Designing a nanobody against a DUF1798 family protein

The target is a DUF1798 family protein from Exiguobacterium, or possibly one domain of it. The binding site spans two helical stretches and an adjoining loop.

Target sequence: MTIEPLLQEIERIYQAGRNGQEYDFQTEVVPFVAKADTLIADWQQNAQNSPYLRPAMVESAVDQLKQLSVQAFQPKTSLKRFNETIKSVRYIDQLMQ

Starting nanobody: QVQLVETGGGLVQAGGSLRLSCATSGFGPNYLSKGWYRQAPGKERELVASIFSSGYLFYADSVKGRFTISRDNAKNTISLEMNSLKPDDTAVYYCNIAEAGDPGRTNWGQGTQVTVSS

Backbone model:
């Protein structure tokens, strides 16, 4: 199981927000974070069984994914830090492939 | 049954500070977020600040840098520290909880009035 679809959706949301897209908190932000939490939990369950990932790497990636799912809707935050976090999680996900 | 009780509102001069508190009870362990909204007369209720169960914070642009949300899980409370208050912050402030199982369903308190005079 890969988390790449969630990462791509997070990137799309962040980029649209930087281009002026506004999001309603209750009807758009909250439902997305709820969906992301489910996907992250499913990914974690698979990643914990991988022979290629140490538990600390999995825990770090889960924390970063939870951060990104909220930060996607905060386009005034650092683009550099956002991209670095995306790359870090993407790398960890690719290691278990 | 979810119960929400807001306290701490009042009258304050522009530039002043207030701290709001909300006692929360009756929600399950699977909450998604807890937060503060406000509604001024003739306007729609708008988000002020929220804290997700993960600990991540979300602020409306209009209050960022001036307001701080916090939670005390042991006491089942959330607080809103409001600094550098402006007349535009005048509103009834509501606490709410979004539950993970039904994120579109929210629970509201009765609200607390904040009035900022110039």
């Amino acid at each position: 199981m890969t988390i790449e679809p969630l990462l791509q959706e997070i990137e799309r949301i962040y980029q649209a927000g930087r281009n002026g897209q506004e999001y309603d908190f209750q009807t758009e932000v909250v439902p997305f974070v709820a969906k992301a939490d489910t996907l992250i939990a499913d990914w974690q369950q698979n990643a914990q069984n991988s022979p290629y990932l140490r538990p600390a790497m999995v825990e770090s990636a889960v924390d970063q994914l939870k951060q990104l799912s909220v930060q996607a809707f905060q386009p005034k935050t650092s683009l550099k830090r956002f991209n670095e976090t995306i790359k870090s999680v993407r790398y960890i996900d690719q290691l278990m492939q | 049954q979810v119960q929400l009780v807001e306290t701490g509102g009042g009258l304050v001069q522009a530039g002043g500070s207030l701290r709001l508190s909300c006692a929360t009870s009756g929600f399950g362990p699977n909450y998604l977020s807890k937060g503060w909204y406000r509604q001024a007369p003739g306007k729609e209720r708008e988000l002020v600040a929220s804290i997700f169960s993960s600990g991540y914070l979300f602020y409306a642009d209009s209050v960022k840098g001036r307001f701080t949300i916090s939670r005390d899980n042991a006491k089942n409370t959330i607080s809103l520290e409001m600094n550098s208050l402006k007349p535009d912050d005048t509103a009834v402030y509501y606490c709410n909880i979004a539950e993970a199982g039904d994120p579109g369903r929210t629970n509201w308190g009765q609200g607390t009035q904040v009035t900022v005079s110039s």

Numbering runs sequentially along each chain, without an antibody scheme. All structures and binding changes here are computed predictions, not observations.

At the start, the binder's Leu47, Ser50, Phe52 and Phe58 surround target Phe25. Binder Tyr56 lies against target Lys66, Gln67 and Val70, while Leu32 rests on target Val30, Val33 and Ala34. Binder Tyr37 hydrogen-bonds to target Gln26, and binder Asp61 forms a salt bridge with target Lys76. Each candidate makes substitutions in the current lead, initially this nanobody.

1. The predicted affinity of Ser54Pro+Thr106Leu comes out behind the current lead. In CDR2, proline touches target Lys66 as serine did. In CDR3, leucine packs against target Gln26, which threonine only grazed, and binder Tyr56 gains a hydrogen bond to the backbone of target Asp63. These gains do not explain the decline, though proline may strain its loop.

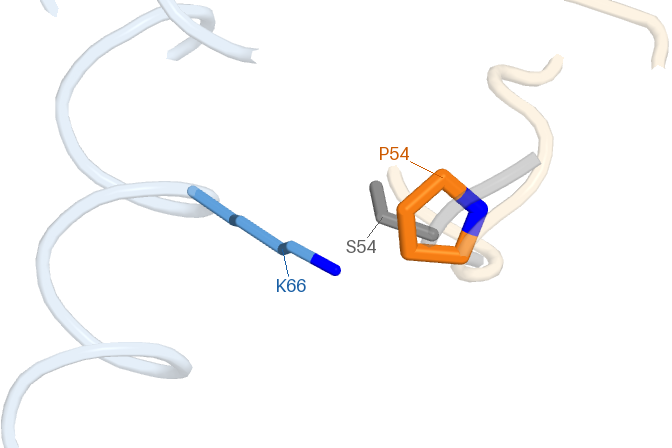
Ser54Pro beside target Lys66, with the old side chain gray, the new one orange and target residues blue. Each close-up shows one of several predicted models, with close polar atoms joined by dashes; a bond that most other predictions lack is treated as absent in the text.

2. The interface after Pro103Ile is predicted to be about as stable as before. This CDR3 position trades target Ala34 for Val30 and Pro31, and binder Trp108 reaches target Gln26. Meanwhile, binder Leu57 loses its backbone hydrogen bond to target Gln74, and Phe58 leaves target Val29. Gains and losses plausibly cancel, and the lead is unchanged.

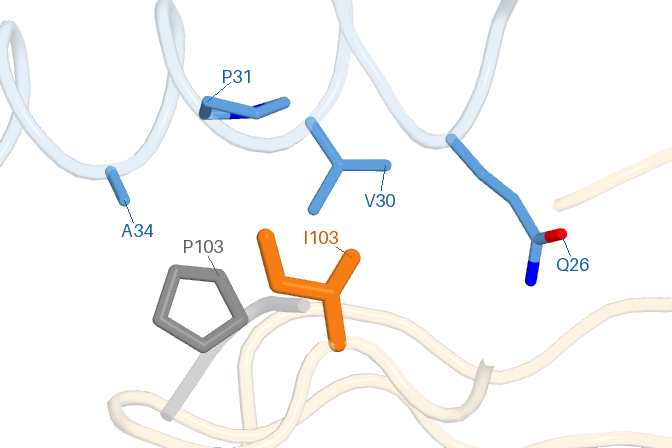
Pro103Ile with target Gln26, Val30, Pro31 and Ala34.

3. Phe52Lys is strongly unfavorable for predicted binding. The CDR2 phenylalanine packs against target Phe25, Val33 and Val70, whereas the lysine variant cannot be placed reliably. Burying a charge among these nonpolar side chains is probably costly.

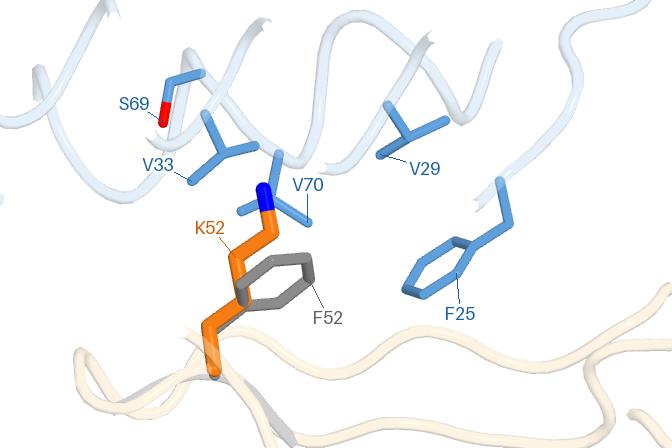
Phe52Lys laid onto the earlier pose, with target Phe25, Val29, Val33, Ser69 and Val70.

4. Tyr56Leu+Phe58Ile makes modelled binding much weaker. In CDR2, Leu56 keeps target Gln67 and Val70 but loses Lys66. Ile58 touches target Val70 and Gln74, giving up the ring's contacts with Phe25, Val29 and Phe73. Lost aromatic packing is a likely cause, although neither substitution is tested alone.

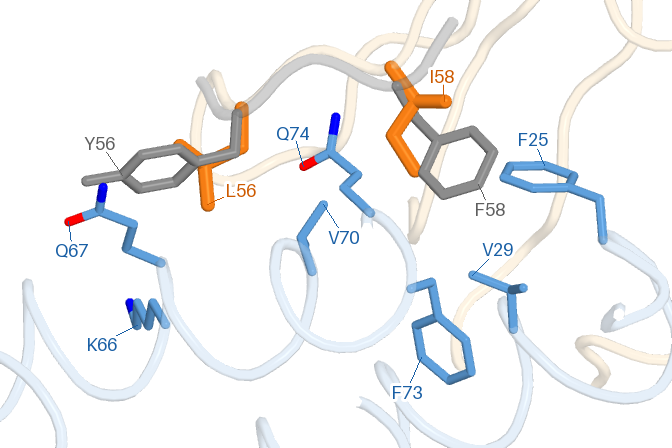
Tyr56Leu+Phe58Ile with target Phe25, Val29, Lys66, Gln67, Val70, Phe73 and Gln74.

5. The computed affinity of Pro103Ala comes out ahead, and this candidate becomes the current lead. Where proline touched target Ala34, alanine packs against Gln26 and Val30 and hydrogen-bonds to Gln26 through its backbone. Binder Tyr37 loses its own bond to Gln26. Replacing the rigid ring with a compact side chain may let CDR3 settle more favorably.

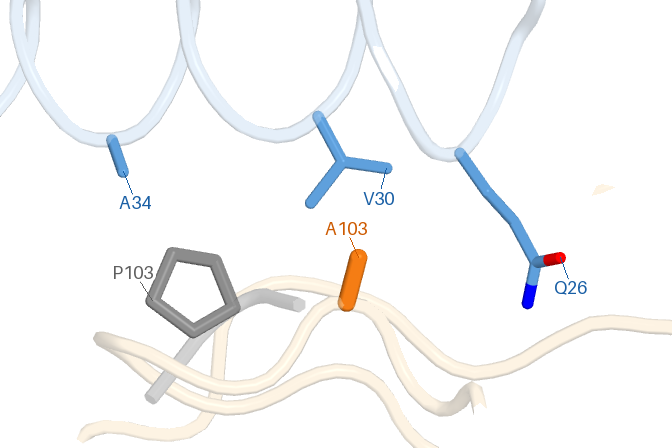
Pro103Ala with target Gln26, Val30 and Ala34.

6. The modelled interface after Ser50Met is far less stable. Serine in CDR2 sits against target Phe25, and with methionine no dependable binding arrangement emerges. The long side chain probably crowds a space already lined by binder aromatics.

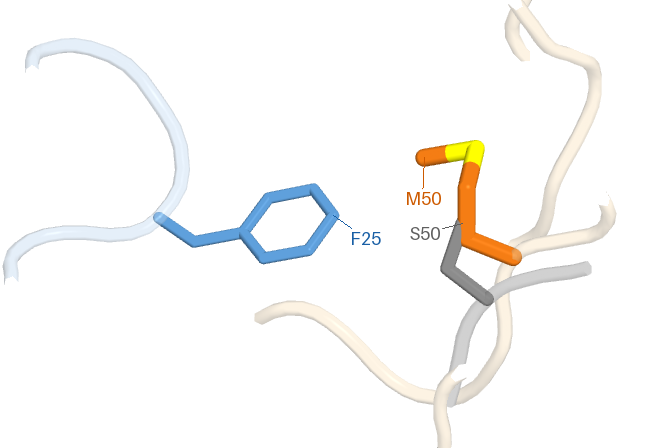
Ser50Met beside target Phe25.

7. Phe52Trp is predicted to be highly unfavorable for binding. Phenylalanine's fit against target Phe25, Val33 and Val70 gives way to an uncertain complex. Tryptophan is also aromatic, so its larger ring system may simply not fit.

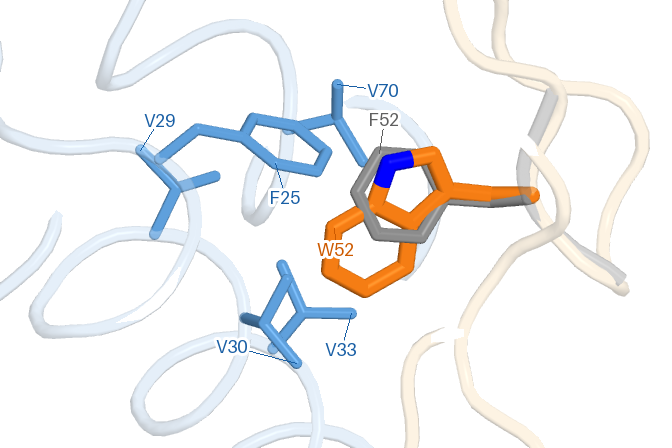
Tryptophan at binder position 52, overlaid on the earlier pose with target Phe25, Val29, Val30, Val33 and Val70.

8. Tyr56Ile makes predicted binding stronger and is carried forward. In the current lead, tyrosine touches target Lys66 and Gln67. Isoleucine keeps both and adds Val70, while binder Leu32 gains contact with target Val30. A compact, branched hydrophobe seems to suit the valine and the aliphatic portions of its polar neighbors.

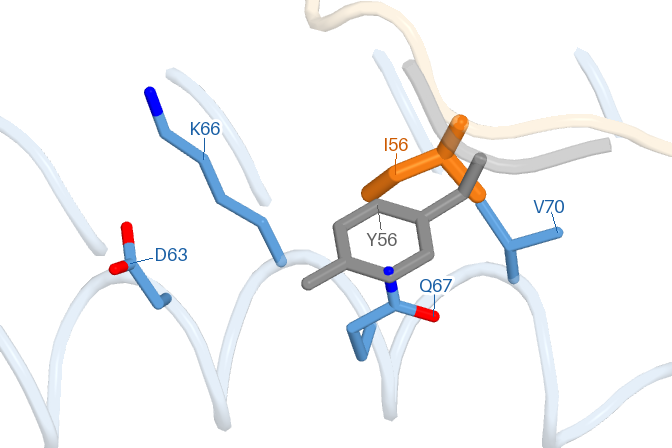
Tyr56Ile with target Asp63, Lys66, Gln67 and Val70.

9. The expected affinity of Ser50Asn+Ala103Val comes out ahead, giving a new lead. Asn50 touches target Phe25 as serine did, and Val103 keeps alanine's packing and backbone hydrogen bond with target Gln26. The new feature is a hydrogen bond from Asn96, in the binder's CDR3, to Gln26. It may explain the gain, but neither substitution can take the credit alone.

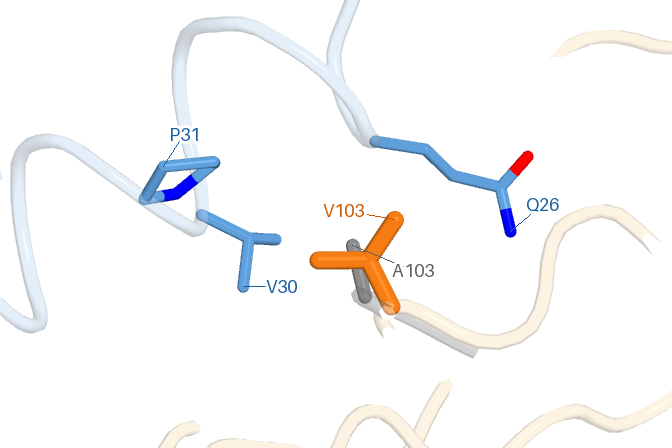
Ala103Val with target Gln26, Val30 and Pro31.

10. The interface after Phe52Ile is predicted to be much less stable. Phenylalanine now spans target Phe25, Val30, Val33 and Val70, while isoleucine leaves the binder's placement unresolved. Hydrophobicity alone appears insufficient without the flat ring.

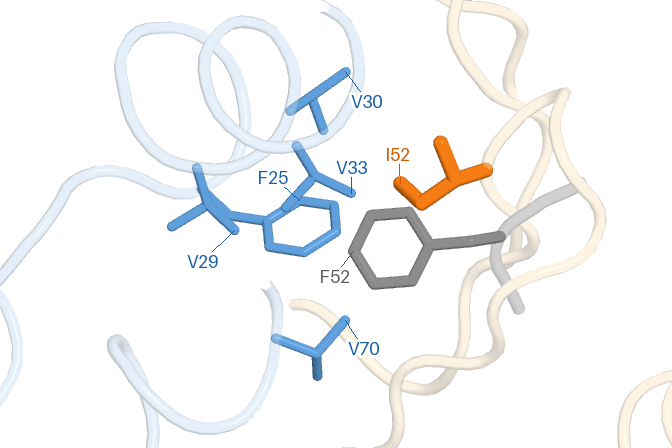
Phe52Ile with target Phe25, Val29, Val30, Val33 and Val70.

11. Phe58Tyr+Thr106Val is unfavorable for computed binding. Tyr58 retains target Phe25, Val70 and Gln74, but exchanges packing on Phe73 for a hydrogen bond to its backbone. Position 106 makes no lasting contact either way. Elsewhere, binder Tyr37 leaves target Phe25, and binder Asn96 and Arg105 lose their hold on target Gln26. These losses may outweigh the new bond.

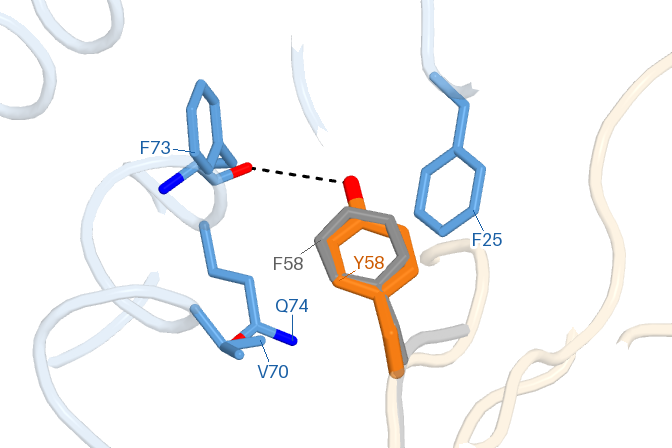
Phe58Tyr with target Phe25, Val70, Phe73 and Gln74.

12. Ile56Thr+Phe58Tyr makes predicted binding far weaker. Ile56 covers target Lys66, Gln67 and Val70, and Phe58 covers Phe25, Val70, Phe73 and Gln74, but the variant has no trustworthy placement. Since Tyr58 still docks in the previous candidate, the smaller, more polar Thr56 probably contributes.

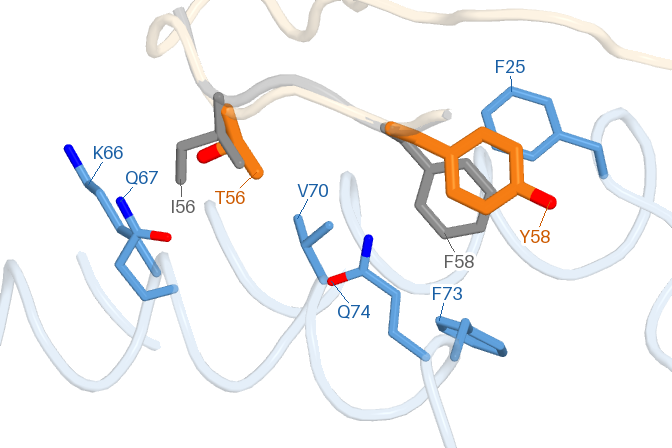
Ile56Thr+Phe58Tyr laid onto the earlier pose, with target Phe25, Lys66, Gln67, Val70, Phe73 and Gln74.

13. The modelled affinity of Phe58Gly falls far behind the current lead, and the complex becomes ill-defined. Glycine removes the ring that links target Phe25 with Val70, Phe73 and Gln74, presumably leaving a gap and loosening the backbone.

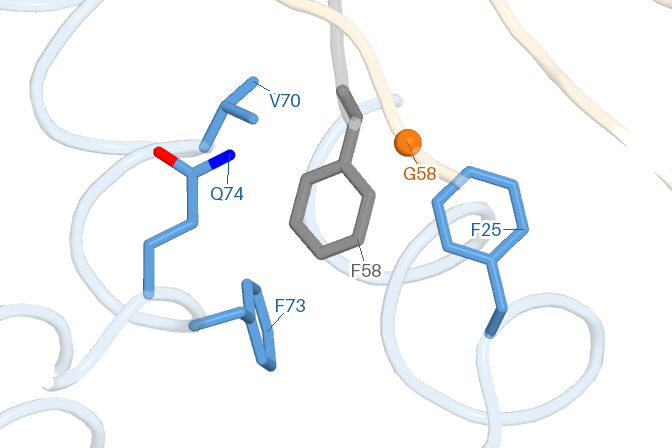
Phe58Gly with target Phe25, Val70, Phe73 and Gln74.

14. The computed interface after Phe58Asp is much less stable, with no clear docking geometry. Aspartate is too short to replace the ring's contacts, and its charge would likely be shielded from water beside target Phe25 and Phe73.

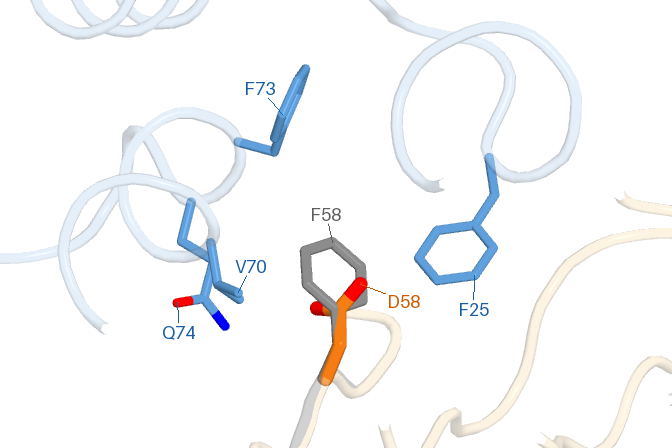
Phe58Asp overlaid on the earlier pose, with target Phe25, Val70, Phe73 and Gln74.

15. Phe52Met+Asn96Ser is very unfavorable for predicted binding, and yields no reliable complex. Flexible methionine replaces the ring against target Phe25 and its neighboring valines, while serine may be too short to reach target Gln26 as asparagine does. Either change could be responsible.

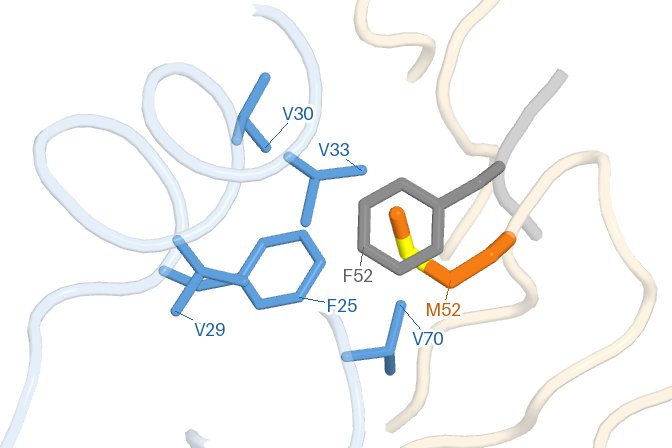
Phe52Met with target Phe25, Val29, Val30, Val33 and Val70.

16. Phe52Tyr+Ile56Thr makes expected binding much weaker, leaving the binder's position uncertain. Both substitutions bring a hydroxyl into previously nonpolar packing, one near target Phe25 and Val33, the other near target Val70. Burying these groups may be costly, but their effects cannot be separated.

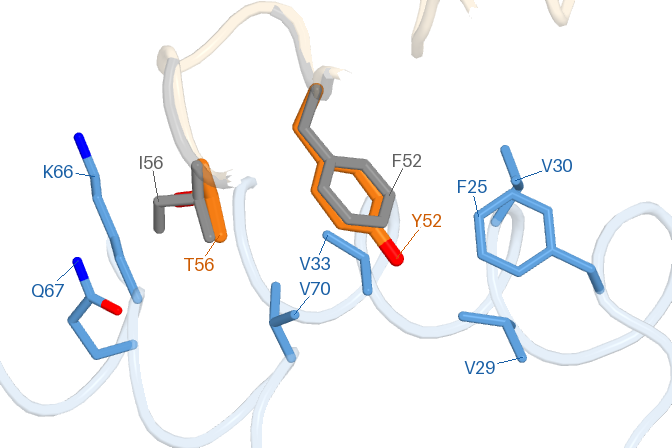
Phe52Tyr+Ile56Thr laid onto the earlier pose, with target Phe25, Val29, Val30, Val33, Lys66, Gln67 and Val70.

The best design is candidate 9, carrying Ser50Asn+Tyr56Ile+Pro103Val relative to the start. Its predicted binding is far better than the starting nanobody's, and its interface is modelled with confidence.

Final nanobody: QVQLVETGGGLVQAGGSLRLSCATSGFGPNYLSKGWYRQAPGKERELVANIFSSGILFYADSVKGRFTISRDNAKNTISLEMNSLKPDDTAVYYCNIAEAGDVGRTNWGQGTQVTVSS

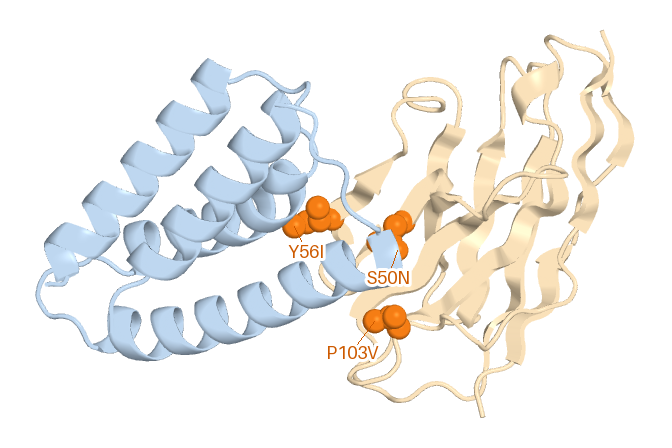
The final complex, with the target pale blue, the binder pale orange and side chains that differ from the start as orange spheres.

For this target, the predictions favor phenylalanine at binder positions 52 and 58, both packed against target Phe25 and Val70. They favor isoleucine at 56, along target Lys66, Gln67 and Val70, and a short polar residue, serine or asparagine, at 50. At 103, alanine or valine accompanies a backbone hydrogen bond to target Gln26, which binder Asn96, Arg105 and Trp108 also engage. Binder Asp61 retains its salt bridge to target Lys76, though its importance is untested.

The predictions argue against charge at 52 or 58, a larger or nonaromatic residue at 52, loss of the ring at 58, and methionine at 50. Tyrosine at 52 or 58, threonine at 56, proline at 54 and hydrophobic replacements at 106 appear only in unfavorable pairs, so the case against each is less certain.